Researcher: The target is a regulatory helix-turn-helix protein of the LysR family, from Actinomycetes, and the binder is a 69-residue minibinder. Here are the starting sequences.

Target: MPEPEIRELRYFQAVAEDLNITRAAERLGIAQPPLSRAMRQLERRVGVDLFDRSSARLALTEAGETLAAEAVAVLAALDAAVRKTQDAAVRRSSEPPAEPLPADPAGQDPR

Starting binder: LIELLEAINRGLRRLYDRHAAILREAEEEARRGPSEEIRRRIAHIRRFMSRLKRSESENSERIRELESQ

A model of the two together, with the target as the first chain:
């Protein structure tokens, strides 16, 4: 099965936040038709409906609720990875840190 | 990992707050004109918000466990 694309997950998150494709498209700065198509493509890739379109107001299915919560984690991890990569590049162009980051000196019970 | 879980919780809270606003609008609409459709929408939003709160709580518990190692 083809995997969901990161862009599709970001678009999905925006739609899940507004429960309104037009409003989400405005926030994303894109046209509504490509956003709507990306949502249908994501549903095909995942293999289940993520949105309930049976009434005038858009809703998430149970699967859509699951993905909305899980996508927060995936996107946060991606954002963190990008920031760590950028920070490594900035540190390369600056003086080295005075000491290496500790593995986790407070990870034990502080008592 | 703790910093990542904290970032996730901030994202979950944002999603929760946006749905809380949608819930408030739906509740106002229901007061003006009750219907099965609006009642179902309110219930659906509330269930999702409860799910988001549970996920946040699970991450918070995980953070506490990691801080105790």
């Amino acid at each position: 099965m083809p995997e969901p694309e990161i862009r599709e997950l970001r678009y999905f998150q925006a739609v899940a936040e507004d429960l309104n494709i037009t409003r989400a498209a405005e926030r994303l700065g894109i046209a509504q038709p490509p956003l709507s198509r990306a949502m249908r493509q994501l549903e095909r890739r995942v293999g289940v409906d993520l949105f309930d379109r049976s009434s005038a107001r858009l809703a998430l299915t149970e699967a859509g609720e699951t993905l909305a919560a899980e996508a927060v984690a995936v996107l946060a991890a991606l954002d963190a990875a990008v920031r760590k990569t950028q920070d490594a590049a900035v540190r390369r162009s600056s003086e080295p840190p005075a000491e290496p980051l500790p593995a986790d000196p407070a990870g034990q019970d502080p008592r | 990992l703790i910093e990542l879980l904290e970032a996730i919780n901030r994202g979950l809270r944002r999603l929760y707050d946006r749905h809380a606003a949608i819930l408030r609008e739906a509740e106002e609409e229901a007061r003006r004109g009750p219907s099965e459709e609006i009642r179902r929408r309110i219930a659906h939003i509330r269930r999702f918000m409860s799910r988001l709160k549970r996920s946040e709580s699970e991450n918070s518990e995980r953070i506490r466990e990691l801080e105790s190692q």

Where does the binder sit?

Modeller: It sits on a target surface made of helix residues Gln13 to Asp18, Arg23, and Glu62 to Ala77, plus loop residues Leu19 and Asp52 to Thr61. Much of that surface is alanine, leucine and valine, edged by acids (Glu17, Asp18, Asp52, Glu62, Glu65) and one prominent base, Arg57. Binder positions 4 to 29 lie in its first helix and 37 to 55 in its second. The first helix lays Leu4, Ile8, Leu12 and Leu15 along the target's alanine-rich helix; the second places Phe48 against the target's Leu60, Glu65 and Ala68. All structures and outcomes here are computed, and no experiment has tested any of these effects.

Researcher: The first candidate carries E29Q, R41D and R51T. How does it compare with the starting design?

Modeller: It is strongly disfavored by the calculation, so the start remains the working design. Binder Glu29 has a salt bridge with the target's Arg57, and Gln29 keeps only a hydrogen bond. Asp41 replaces an arginine that sat near Arg57 despite like charge; it gains a salt bridge there but loses the hydrogen bond to the backbone of the target's Leu58. Thr51 gives up most of Arg51's contact with the target's Glu65 and Thr66. The shorter, uncharged Thr51 may be part of the problem, but three substitutions came together.

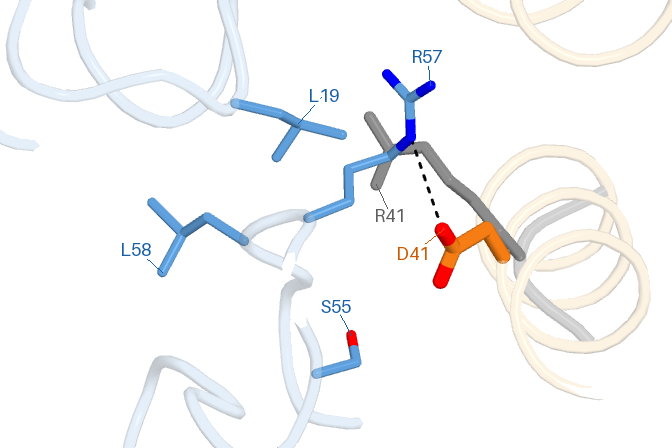
R41D on the binder, old side chain gray and new one orange, with the target's Leu19, Ser55, Arg57 and Leu58 in blue. In every panel, a dashed line is a polar contact in that particular model; the description keeps to bonds found in a majority of the models.

Researcher: Next, E37Y with Q69S, the latter at the binder's tail?

Modeller: The prediction puts this candidate level with the working design, which stays. Glu37 only grazes the target's Ser55 and Ala56, while Tyr37 packs against Ser55. Position 69 has no steady contact before or after. The larger aromatic ring probably explains the added packing, but that brings no predicted gain.

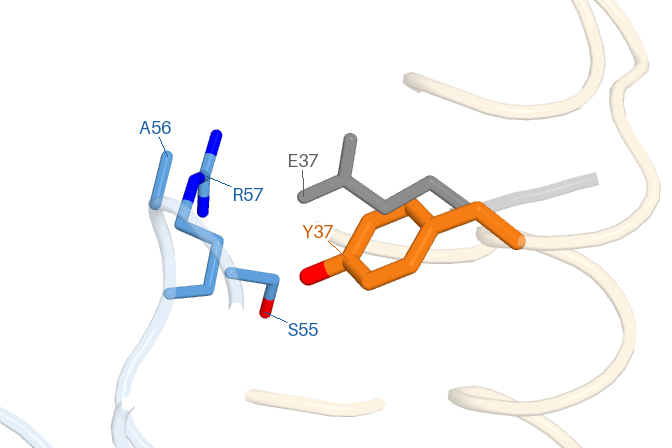
E37Y on the binder, with the target's Ser55, Ala56 and Arg57.

Researcher: What about I8T and R41W together?

Modeller: This pair comes out ahead in the prediction, and both substitutions are carried forward. Thr8 still packs on the target's Ala73, as Ile8 did. Trp41 keeps the hydrogen bond to the backbone of the target's Leu58 and packs on both Leu19 and Arg57. Nearby, binder Glu37 now packs on Ser55 and hydrogen-bonds to the backbone of Ala56, and His44 reaches Ala59. A plausible reason is that a broad, neutral aromatic suits Arg57 better than another positive charge, though I8T isn't separated from it.

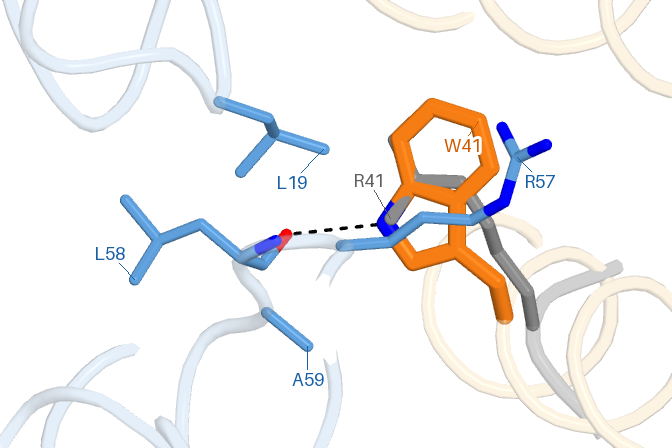
R41W on the binder, with the target's Leu19, Arg57, Leu58 and Ala59.

Researcher: Starting from that working design, how do R18H and E29D fare?

Modeller: The calculation sees no real difference, and the working design stands. Arg18 bridges to the target's Glu17 and Asp18 but also sits near the like-charged Arg27; His18 keeps only the packing on Glu17. Asp29 barely reaches Arg57, where Glu29 made a salt bridge. Losing attraction and repulsion together at position 18 may roughly cancel out.

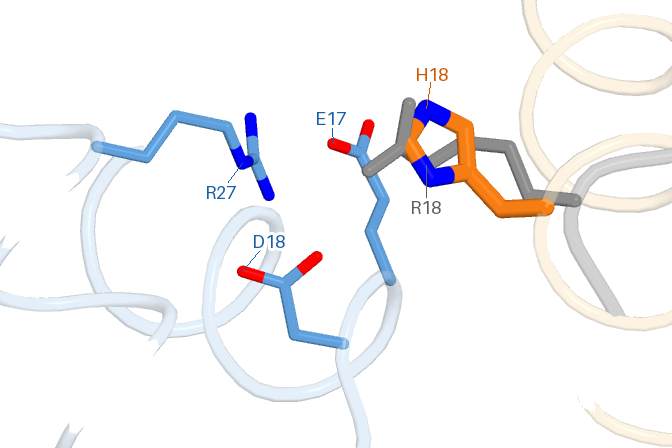
R18H on the binder, with the target's Glu17, Asp18 and Arg27.

Researcher: And R18T with F48D?

Modeller: This candidate falls far behind in the prediction and is dropped. Thr18 still packs on the target's Glu17 but has no salt bridges. Phe48 packs on the target's Leu60, Glu65 and Ala68; Asp48 touches only Glu65, which carries the same charge. Putting an acid beside an acid in a greasy spot is the likelier fault, although the pair doesn't prove it.

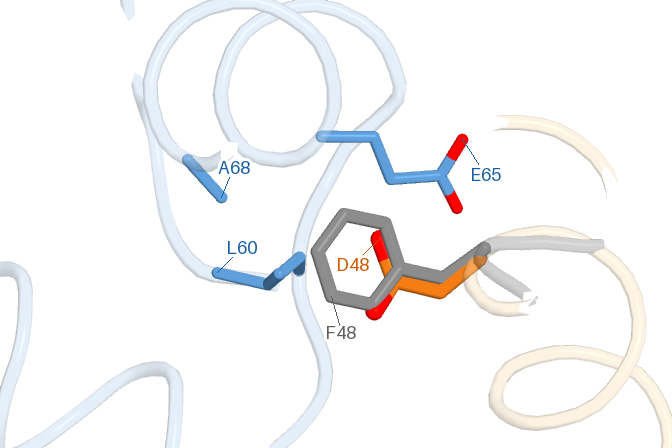
F48D on the binder, with the target's Leu60, Glu65 and Ala68.

Researcher: Does W41Y combined with F48H do any better against the working design?

Modeller: No, it is expected to reduce affinity markedly, so neither substitution is kept. Tyr41 still packs on the target's Arg57 but loses Leu19 and the hydrogen bond to Leu58's backbone. His48 keeps Leu60 and Glu65 but gives up Ala68, and binder Ile45 loses Leu19. Both new rings are smaller or more polar than the old ones, which fits the loss of packing.

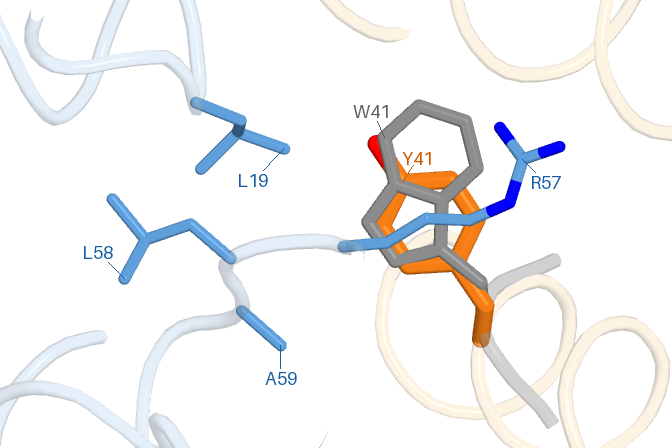
W41Y on the binder, with the target's Leu19, Arg57, Leu58 and Ala59.

Researcher: What happens with L15E, H44F and R51A?

Modeller: It is heavily disfavored by the calculation, and the working design is unchanged. The model doesn't settle on a reliable placement for this candidate, so there are no new contacts to read. Before the change, Leu15 packs on the target's Glu17, His44 on Ala59 and Arg51 on Thr66. Glu15 would put a negative charge where a leucine touched an acid, a reasonable suspect among three.

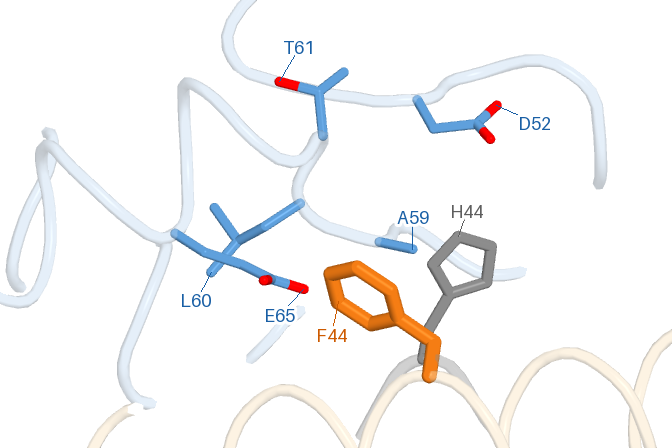
H44F laid onto the working design's pose, with the target's Asp52, Ala59, Leu60, Thr61 and Glu65.

Researcher: T8F and R18W both add bulk. What does the prediction say?

Modeller: It places them far behind, and the working design holds. Yet the contacts don't explain why: Phe8 packs on the target's Val72 as well as Ala73, and Trp18 packs on Glu17 and Arg27, though Arg18's salt bridges with Glu17 and Asp18 are gone. Binder Arg47 also stops packing on Glu65. Bulk at position 8 may strain the fit against small alanines, but that is only an inference.

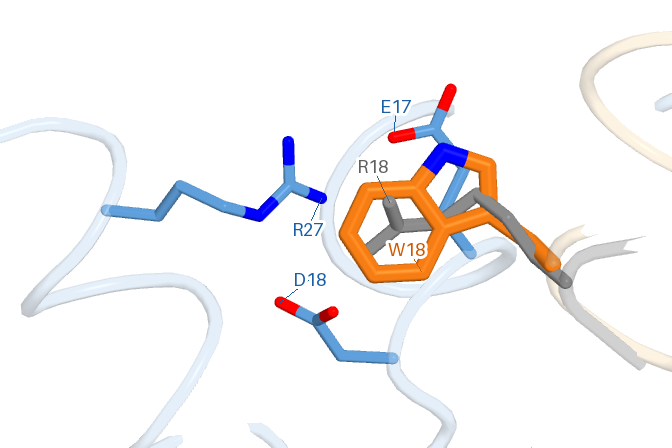
R18W on the binder, with the target's Glu17, Asp18 and Arg27.

Researcher: Now H19Q and I45V?

Modeller: These are neither favored nor disfavored, so they aren't carried forward. Gln19 hydrogen-bonds to the backbone of the target's Ala16 and Glu17, where His19 reached only Ala16, but it loses the packing on Leu19. Val45 barely meets Leu19, which Ile45 packed against. A polar gain and a greasy loss may offset each other.

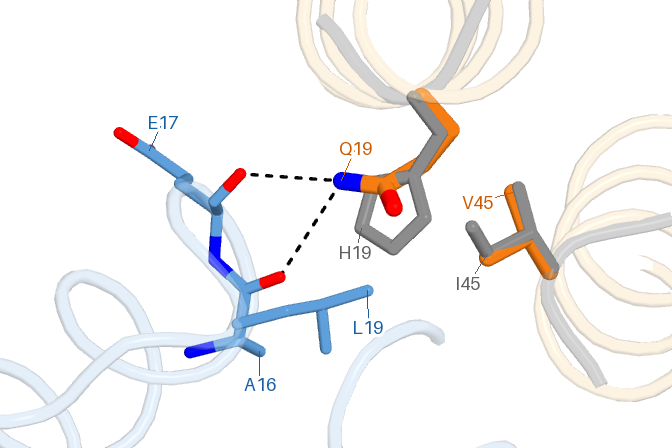
H19Q and I45V on the binder, with the target's Ala16, Glu17 and Leu19.

Researcher: How about H19Q again, this time with W41Y and H44K?

Modeller: Again the prediction comes out even, and the working design stays. Gln19 makes the same two backbone hydrogen bonds. Lys44 adds a salt bridge with the target's Asp52 while still packing on Ala59, as opposite charges would suggest. Tyr41 packs on Arg57 and Ala59 but loses Leu19 and the hydrogen bond to Leu58's backbone. Binder Arg47 gains a salt bridge with Glu62.

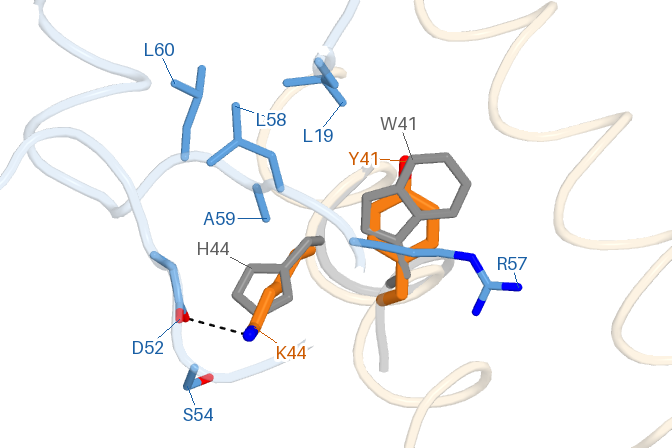
W41Y and H44K on the binder, with the target's Leu19, Asp52, Ser54, Arg57, Leu58, Ala59 and Leu60.

Researcher: A7G and R47P both touch the helices themselves. What is their effect?

Modeller: The candidate comes out behind, and the working design remains. Position 7 barely meets the target's Ala76 either way. Arg47 packs on and bridges to the target's Glu65, while Pro47 has no steady contact; binder Phe48 also loses Ala68, and Leu52 loses Ala69. Proline fits poorly inside a helix, so R47P is the likelier cause.

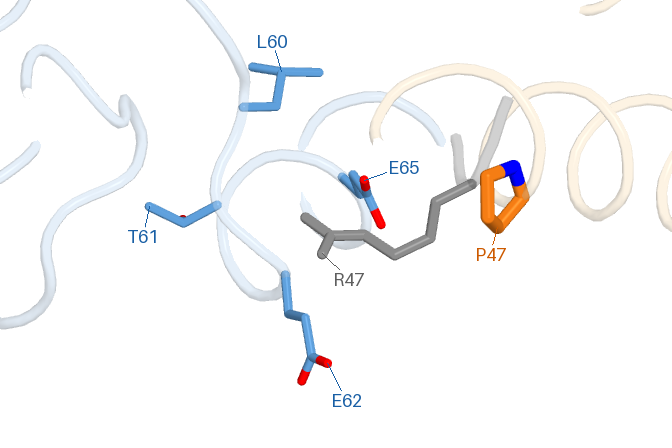
R47P on the binder, with the target's Leu60, Thr61, Glu62 and Glu65.

Researcher: Do M49L and S55E change anything?

Modeller: Not noticeably in the prediction, so neither is adopted. Position 49 has no steady target contact with either side chain. Ser55 only grazes the target's Ala69, and Glu55 ends up near Glu70, an unhelpful like charge. Binder Arg47 and Leu52 lose some packing, yet Leu15 gains Ala68. At this rim of the interface, such changes seem to matter little.

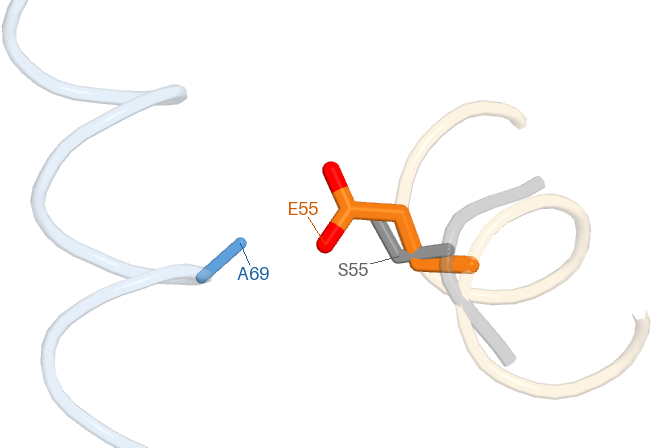
S55E on the binder, with the target's Ala69.

Researcher: Then L15Q, E37D and R47E?

Modeller: This trio is disfavored by the calculation, leaving the working design in place. Gln15 actually gains, packing on the target's Glu17 and Val72 and hydrogen-bonding to Ala68's backbone. But Asp37 loses Ser55 and the backbone of Ala56, and Glu47 barely touches Glu65, which Arg47 held by a salt bridge. Reversing that charge beside an acid is a likely cost, though not an isolated one.

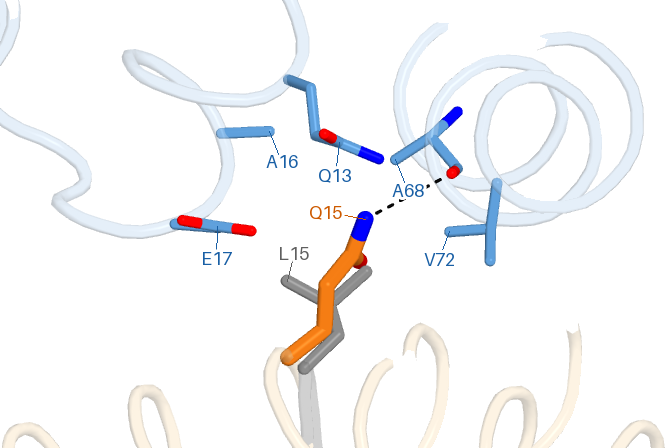
L15Q on the binder, with the target's Gln13, Ala16, Glu17, Ala68 and Val72.

Researcher: What if L4M, L12F and R18Y go in together?

Modeller: The candidate is predicted to bind about as well as the working design, which is kept. Met4 packs on the target's Ala77 but loses Ala76, and Phe12 holds the same Ala69 and Val72 as Leu12. Tyr18 swaps Arg18's salt bridges for packing on Glu17 and Arg27 and a hydrogen bond to Arg27. All three newcomers can still pack, which may be why little changes.

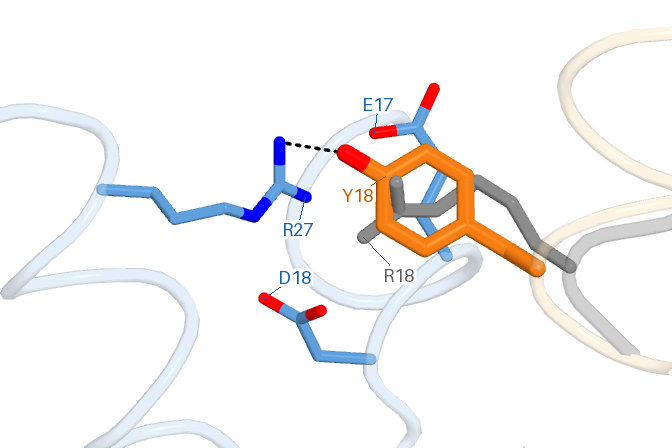
R18Y on the binder, with the target's Glu17, Asp18 and Arg27.

Researcher: And I22V, E37V and R51V?

Modeller: It lands far behind in the prediction, so the working design is untouched. The model finds no dependable placement, and the new contacts can't be read. What is at stake is Ile22's packing on the target's Asp18 and Leu19, Glu37's contacts with Ser55 and Ala56, and Arg51's packing on Thr66. Valine can't replace Glu37's side-chain hydrogen bond, but blame can't be assigned among the three.

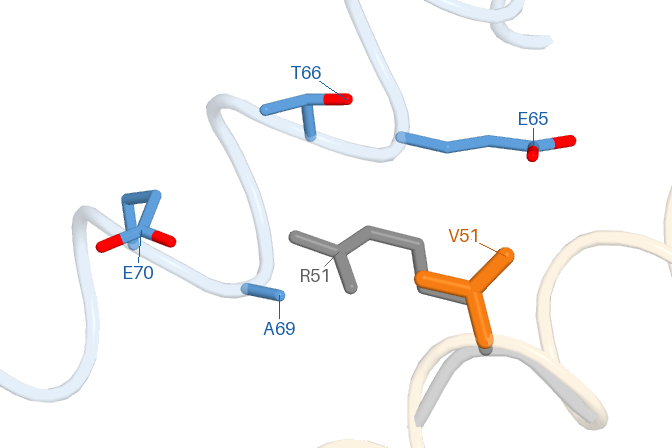
R51V laid onto the working design's pose, with the target's Glu65, Thr66, Ala69 and Glu70.

Researcher: Can L4Q and I38V be tolerated?

Modeller: It seems so: the calculation rates them on a par with the working design, which still stands. Gln4 packs on the target's Ala77 and hydrogen-bonds to Ala73's backbone, where Leu4 packed on Ala76 and Ala77. Val38 barely reaches Arg57, which Ile38 packed on. The new hydrogen bond may make up for lost greasy contact.

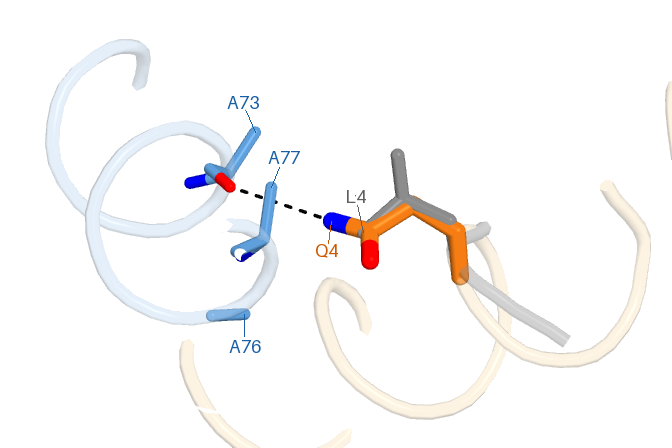
L4Q on the binder, with the target's Ala73, Ala76 and Ala77.

Researcher: L15I and I45L only rearrange greasy side chains. Does that matter?

Modeller: Apparently so, since the candidate is expected to reduce affinity and is set aside. Ile15 loses the packing on the target's Glu17 and merely grazes Gln13, Ala68 and Val72. Leu45 barely meets Leu19. Binder Glu37 also loses its hydrogen bond to Ala56's backbone. Size and polarity hardly change, so shape is the probable issue.

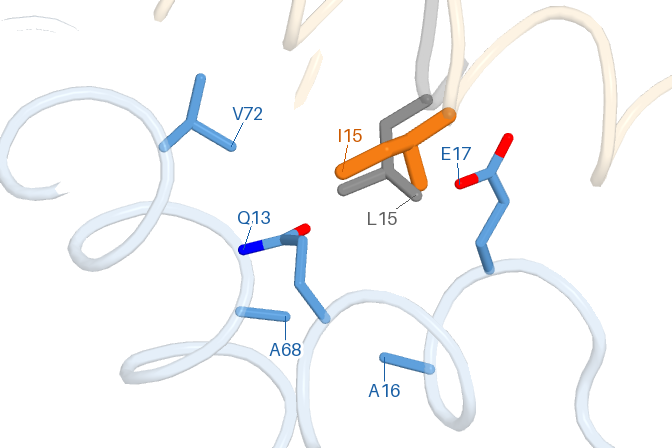
L15I on the binder, with the target's Gln13, Ala16, Glu17, Ala68 and Val72.

Researcher: What about H19Q and H44K with R51V, leaving Trp41 alone?

Modeller: This candidate comes out ahead, and all three substitutions join the working design. Gln19 hydrogen-bonds to the backbone of the target's Ala16 and Glu17, and Lys44 bridges to Asp52 while packing on Ala59. Val51 packs on Glu65, where Arg51 packed on Thr66. Binder Arg47 adds a salt bridge with Glu62, and Thr8 adds Val72. Lys44's positive charge suits this acidic edge, but the gain belongs to the set.

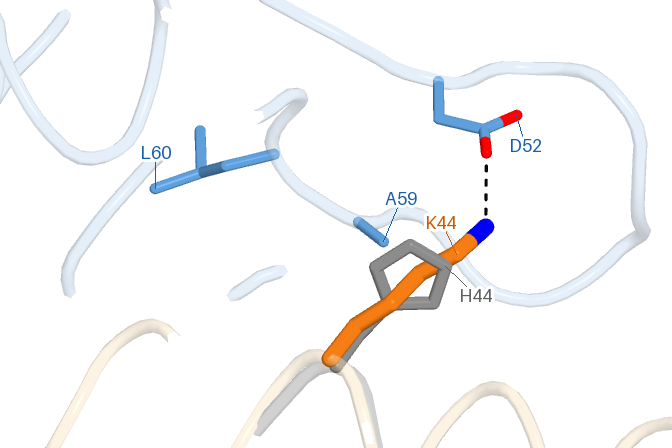
H44K on the binder, with the target's Asp52, Ala59 and Leu60.

Researcher: Against this new working design, how do E29K, E37D and F48W do?

Modeller: They come out behind, so none is carried forward. Trp48 keeps Phe48's contacts and adds the target's Ala16 and Leu19. However, Lys29 loses the salt bridge with Arg57, Asp37 loses Ser55 and Ala56's backbone, and binder Arg47 lets go of Glu62. A positive Lys29 can't pair with a positive Arg57, which may outweigh the extra packing.

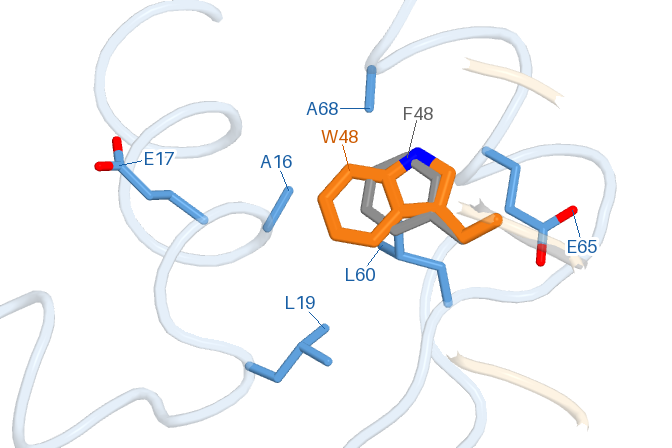
F48W on the binder, with the target's Ala16, Glu17, Leu19, Leu60, Glu65 and Ala68.

Researcher: Which design is best overall, then?

Modeller: The working design with I8T, H19Q, R41W, H44K and R51V, which the calculation places far ahead of the start.

Final binder: LIELLEATNRGLRRLYDRQAAILREAEEEARRGPSEEIRRWIAKIRRFMSVLKRSESENSERIRELESQ

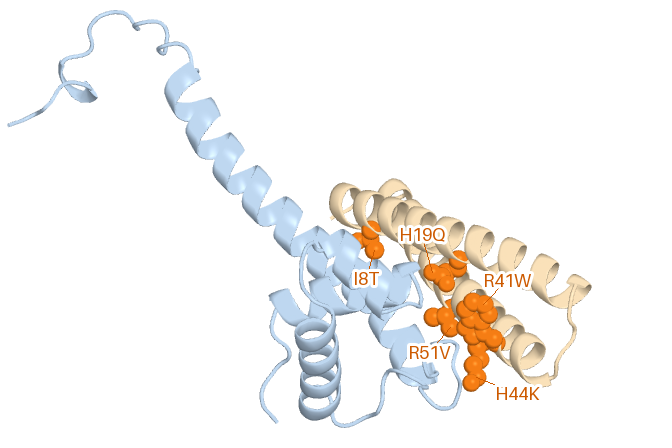
The whole final complex, with the target pale blue, the binder pale orange, and side chains that differ from the start as orange spheres.

Researcher: So what does this target want from a binder?

Modeller: The predictions favor a greasy core with charges matched around it. In the second helix, Phe48 lies at the center: aspartate, histidine and tryptophan there all appear in candidates that fall behind, though always in company. Trp41 suits the target's Leu19 and Arg57; tyrosine held level once and fell once. In the first helix, leucine looks best at 15, while 4, 12 and 18 accept several side chains.

Around that core, the predictions favor arginine at 47 and lysine at 44, facing the target's Glu62, Glu65 and Asp52. Glutamine at 19 never falls behind. Glutamate at 37 is worth keeping with Trp41 in place, and an acid at 29 faces Arg57. Valine at 51 is less certain, having appeared in both a strong and a poor candidate.

What to avoid is an acid beside Glu65, a proline within the helix, and a positive charge at 29. These remain leanings, because most substitutions were judged in groups.